Substitutions in a minibinder against a histidine kinase

The target was a histidine kinase from a Myxococcales bacterium.

Target sequence: MIELAVIVAAVGYGAYRLVRAQAEARRYLEEGQGEAPLELDHLTPPLKRLALETRTLRISLESPIRALRELGRADIARTQEDIDAVDHALMEATRAVGEWLREVDALAEIDRQRLEDVGGSPEPVRAALIAEHGAFERGRFRVEGRPNLDVRLGQVASELARIEAALQVRSRIYR

Starting binder sequence: SKVARQLLLFSRIARVLLRRKLRREAGEEPLTEADLSDDEREPYAAMNEEFVRENMKSDSIVVRHAAYDAYAVLAA

All structures and effects on binding described here were computed, and none was measured.

1. The D35→Q/D39→E/I61→K variant was predicted to bind about as well as the starting binder, which remained the parent sequence. E39 formed a salt bridge with target R95 but lay near the like-charged E99, perhaps offsetting the benefit. K61 kept the isoleucine's packing against target E70 and added a salt bridge to it. Position 35 made no lasting contact in either form.

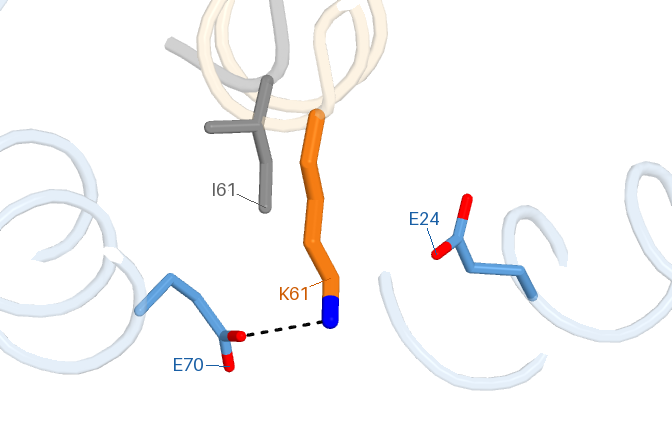
The I61→K substitution beside target E24 and E70, with the old side chain in gray, the new one in orange and target residues in blue. Each close-up shows one of several predicted models, with close polar atoms joined by dashes; the text counts only contacts that most of the models share.

2. Introducing A26→M/I61→R/Y68→K greatly decreased predicted affinity, and the parent was kept. The variant could not be placed reliably on the target. In the parent, A26 touched target L40 and I61 touched E70, while Y68 lay against target E24, A25 and Y28 and hydrogen-bonded to the A21 backbone. Since a positive charge at 61 had been tolerated, losing the tyrosine ring seemed a likelier cause.

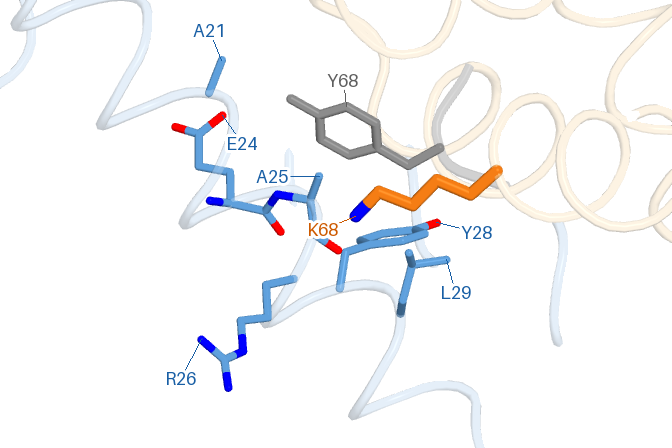
Y68→K, overlaid on the parent's pose, near target A21, E24, A25 and Y28.

3. In the L18→F/D35→N/A72→V variant, predicted recognition of the target was far poorer, and the substitutions were discarded. No dependable binding mode emerged. L18 had rested on target T56 and I59, A72 had grazed target L29, and D35 had no regular partner. Either larger side chain might have crowded the interface.

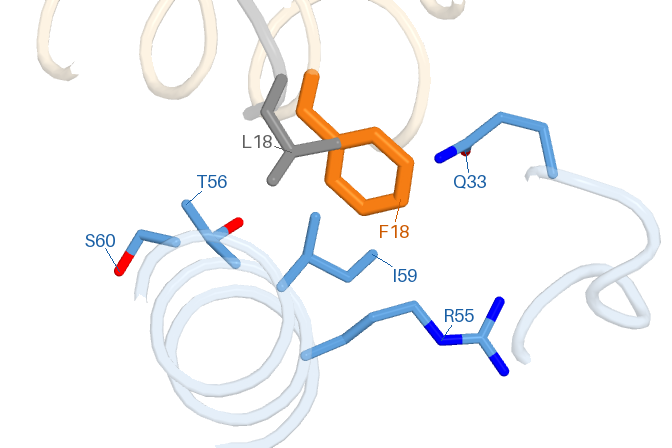
L18→F near target R55, T56, I59 and S60.

4. In the I61→V/H65→F/A70→V variant, the binder's modelled hold on the target was stronger, and it became the parent sequence. In the binder's fourth helix, V61 retained target E70 and also reached L71. H65 had lain against target Y28 and R66, whereas F65 met E24, Y28 and S63. Position 70 stayed out of contact. A less polar ring beside target Y28 plausibly helped, although no substitution was tested alone.

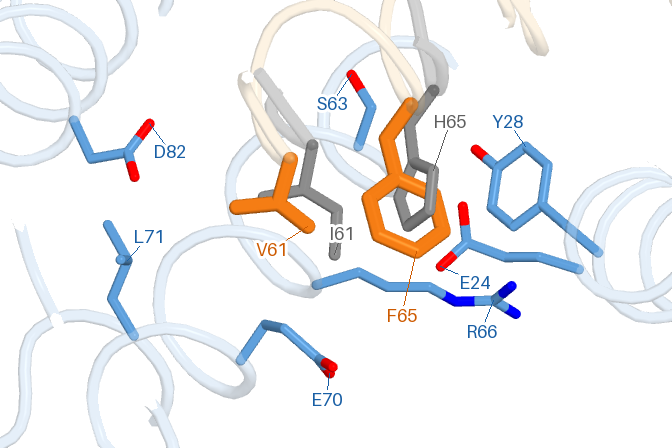
H65→F and I61→V among target E24, Y28, S63, R66, E70 and L71.

5. For the R12→Q/E25→D/D69→E variant, predicted binding deteriorated, so the parent stood. Q12 lost the arginine's salt bridge to target E92, which binder R15 took up in place of its own to E99. D25 still touched target P37. D69 had hydrogen-bonded to target Y28 and S63, but E69 only brushed them, suggesting that one extra methylene misplaced the carboxylate.

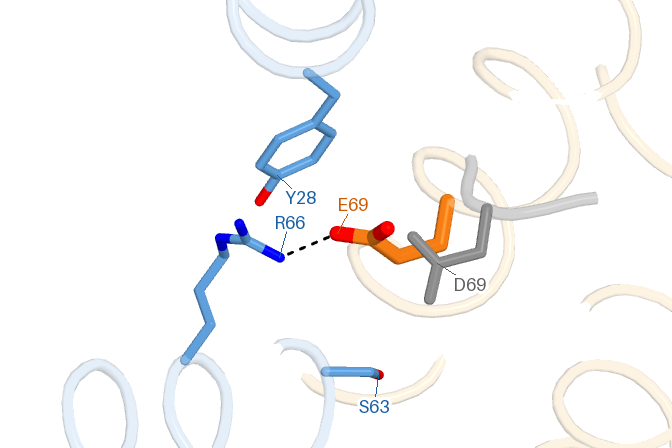
D69→E beside target Y28, S63 and R66.

6. Introducing E25→F/M56→R/A72→L was expected to lower binding sharply, and none of the three was retained. The model found no convincing placement. E25 had contacted target P37, while M56 and A72 had only skimmed target A25 and L29, respectively. Such light contacts did not explain the loss, though enlargement at 72 had now twice accompanied one.

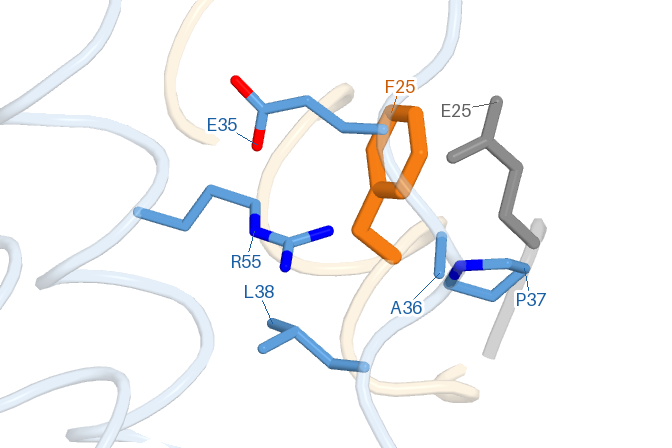
E25→F, overlaid on the parent's pose, near target A36, P37, L38 and R55.

7. The L7→S/R15→K variant was predicted to bind better and became the parent sequence. Both positions lay in the binder's first helix. L7 had packed against target A85 and A89, whereas S7 only grazed A85, which binder A4 now contacted. K15 settled against target T56, giving up the arginine's salt bridge to E99 but also its proximity to R95. Reduced repulsion or a closer fit of the helix may have contributed, but the contacts offered no clear explanation.

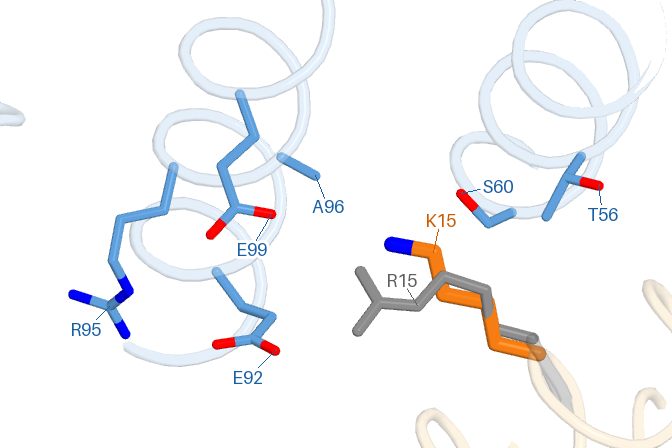
R15→K with target T56, S60, R95 and E99.

8. Introducing R12→Y/R23→Y left predicted affinity essentially unchanged, and the parent was kept. Y12 lost the salt bridge to target E92 and found no replacement. Y23 preserved the arginine's contact with target L52 and added packing and a hydrogen bond to E53. Binder positions 25, 26 and 28 ceased to pack against target P37 and L40. Gains and losses may have cancelled.

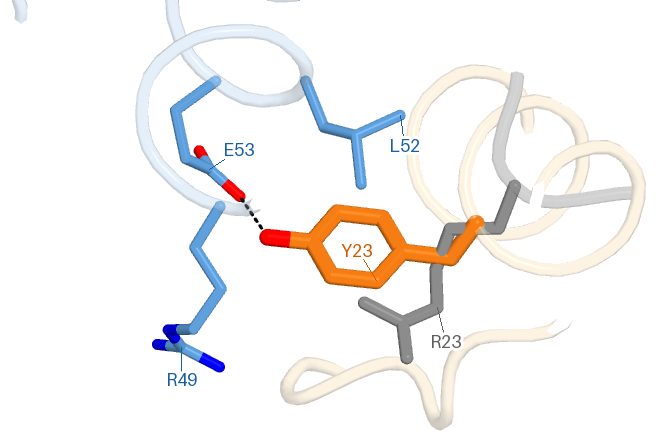
R23→Y beside target R49, L52 and E53.

9. In the E28→G/V61→P/Y68→Q variant, computed recognition was far poorer, and the parent stood. G28 lost the glutamate's packing on target L40 and its salt bridge to K48. P61 kept target E70 and L71 and added A67. Q68 preserved the hydrogen bond that the parent's tyrosine made to target E24, and still touched A25, but no longer packed against E24 or Y28. This suggested that hydrogen bonding could not replace the ring, although the lost salt bridge may also have mattered.

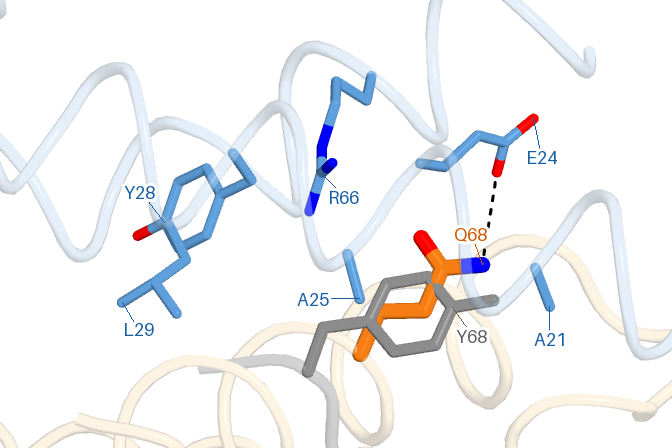
Y68→Q near target A21, E24, A25 and Y28.

10. In the S60→R/D69→Y variant, the binder's predicted hold was much weaker, and the pair was rejected. Its position on the target was uncertain. The loop residue S60 had hydrogen-bonded to target D82, and D69 to target Y28 and S63. Both sites may have required short polar side chains, leaving little room for arginine or tyrosine.

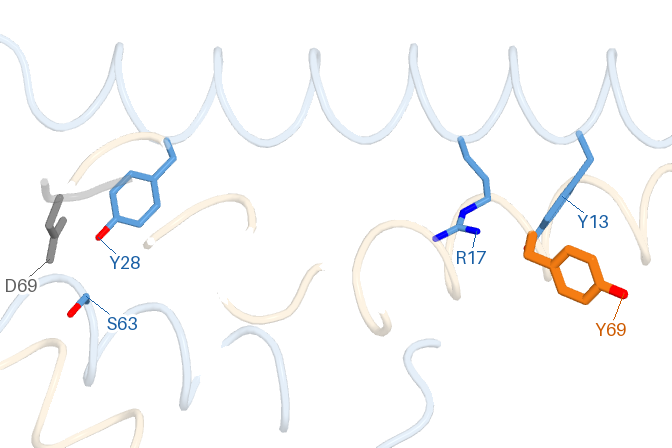
D69→Y, overlaid on the parent's pose, near target Y13, R17, Y28 and S63.

11. For the L18→F/V62→A/Y68→K variant, modelled binding deteriorated severely, leaving the parent in place. F18 kept target I59 but exchanged T56 for S60. The smaller A62 retained target A85 and V86 but no longer packed against D82. K68 formed a salt bridge with target E24 while surrendering the tyrosine's packing on E24, A25 and Y28. The new charge pair apparently could not compensate for the altered packing.

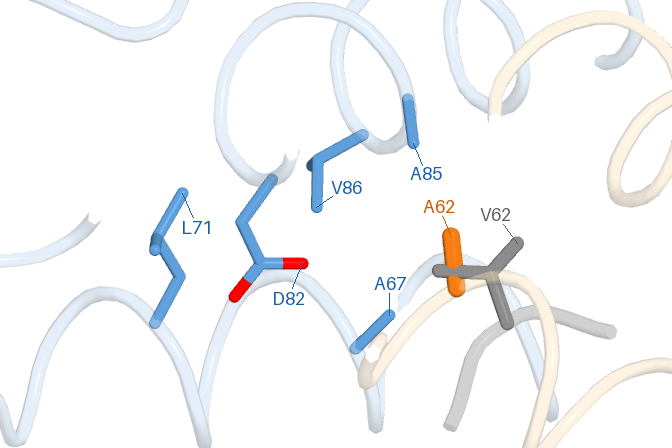
V62→A near target D82, A85 and V86.

12. Introducing A4→F/S7→N/L22→E was expected to lower binding greatly, and the parent was retained. No reliable complex was obtained. A4 had fitted against target A85 and H88, S7 had just reached A85, and L22 had lain on target R55 and T56. A bulky ring in the alanine's place, or a charge in the leucine's, could each have disturbed the seating of the first helix.

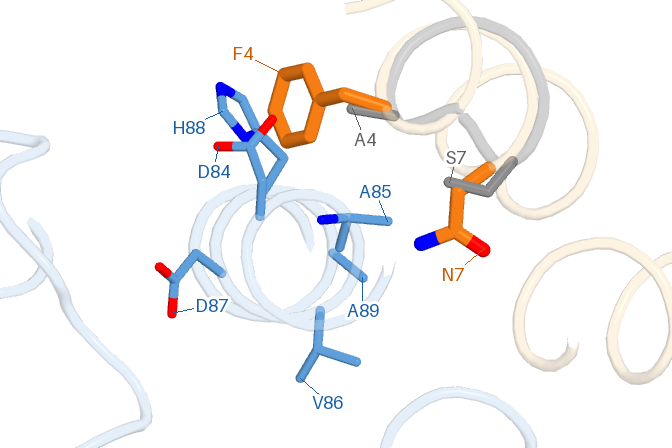
A4→F and S7→N, overlaid on the parent's pose, near target A85, H88 and A89.

13. The R23→Y/D38→P/A76→S variant was predicted to bind better and became the parent sequence. Where the arginine had touched only target L52, Y23 packed against R49 and L52 and hydrogen-bonded to E53. Packing on target P37 and L40 was lost, as in step 8, but this time R12 was preserved. Neither 38 nor 76 made steady contact before or after, so Y23 was the likeliest contributor, although indirect effects could not be excluded.

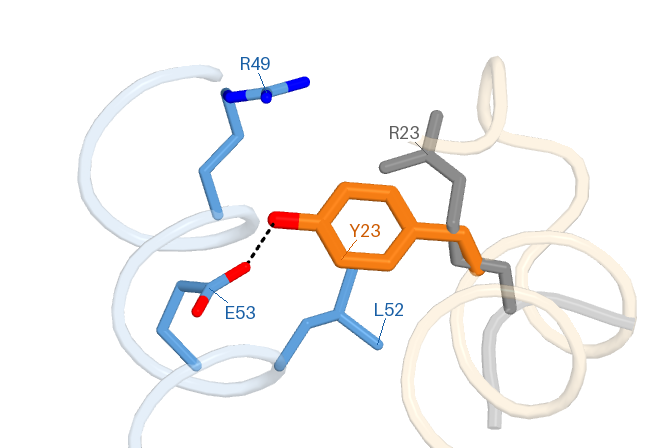
R23→Y with target R49, L52 and E53.

14. Introducing Y68→K/Y71→T greatly decreased predicted affinity, and both tyrosines were kept. K68 held none of the contacts with target E24, A25 and Y28, and T71 touched target A25 instead of L29. The binder shifted, and its R64 lost a salt bridge to target E24. The two rings had probably helped anchor the fourth helix.

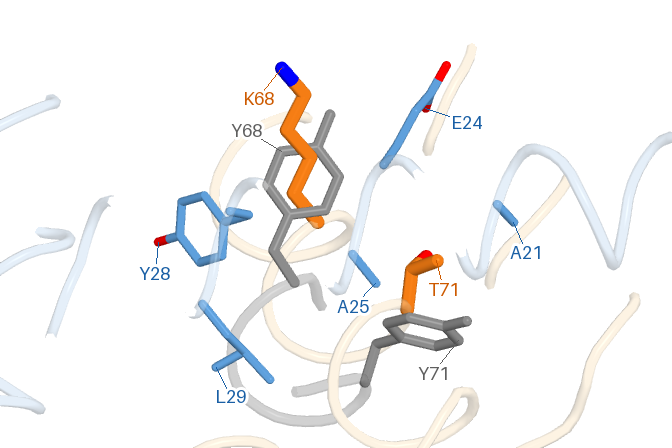
Y68→K and Y71→T near target E24, A25, Y28 and L29.

15. In the V3→T/L9→K/D69→A variant, predicted recognition was far poorer, and the parent stood. The binder adopted a different pose. T3 lost the valine's contact with target E81, and position 9 engaged the target in neither form. A69 could not make the aspartate's hydrogen bonds to target Y28 and S63, a plausible though unproven cause of the displacement.

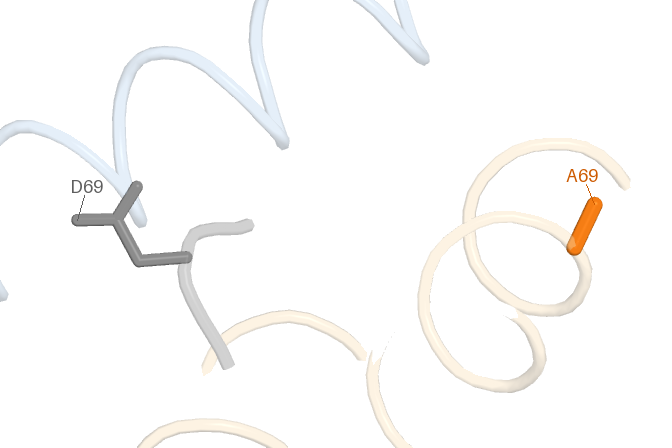
D69→A, with the parent binder overlaid on the new pose and no target residue near enough to draw.

The best design was that of step 13, carrying L7→S/R15→K/R23→Y/D38→P/I61→V/H65→F/A70→V/A76→S. Its interface was modelled with confidence, and it was predicted to bind far better than the starting binder.

Final binder sequence: SKVARQSLLFSRIAKVLLRRKLYREAGEEPLTEADLSPDEREPYAAMNEEFVRENMKSDSVVVRFAAYDVYAVLAS

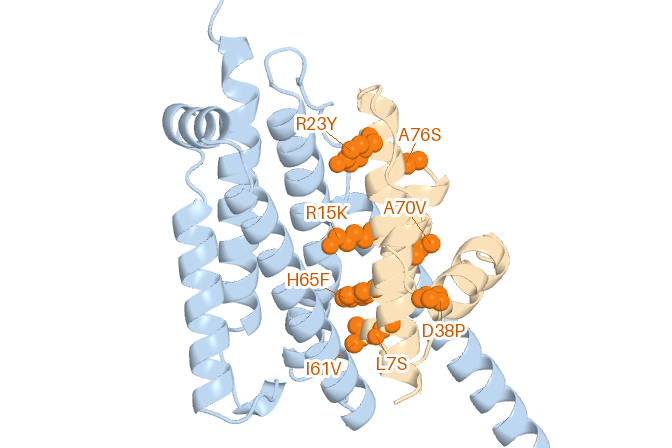
The final complex, with the target in pale blue, the binder in pale orange and side chains that differ from the start as orange spheres.

The predictions favored an interface carried by two binder helices, although every inference rested on substitutions made in combination. In the fourth helix, they favored aromatic rings at 65, 68 and 71 against target E24, A25, Y28 and L29, and a short carboxylate at 69 to hydrogen-bond with target Y28 and S63. Valines at 61 and 62 suited target E70/L71 and D82/A85/V86, respectively, with S60 nearby bonding to target D82.

In the first helix, the predictions favored small residues at 4 and 7 near target A85, lysine at 15, leucines at 18 and 22 around target T56, and tyrosine at 23 beside target R49, L52 and E53. Salt bridges joined binder R12, R19, E28, D59 and R64 to target E92, E53, K48, R17 and E24, respectively, though added charge pairs did not ensure a predicted gain. The changes to avoid most were replacements of Y68 or D69, which always accompanied weaker predicted binding, followed by phenylalanine at 18 and larger side chains at 72.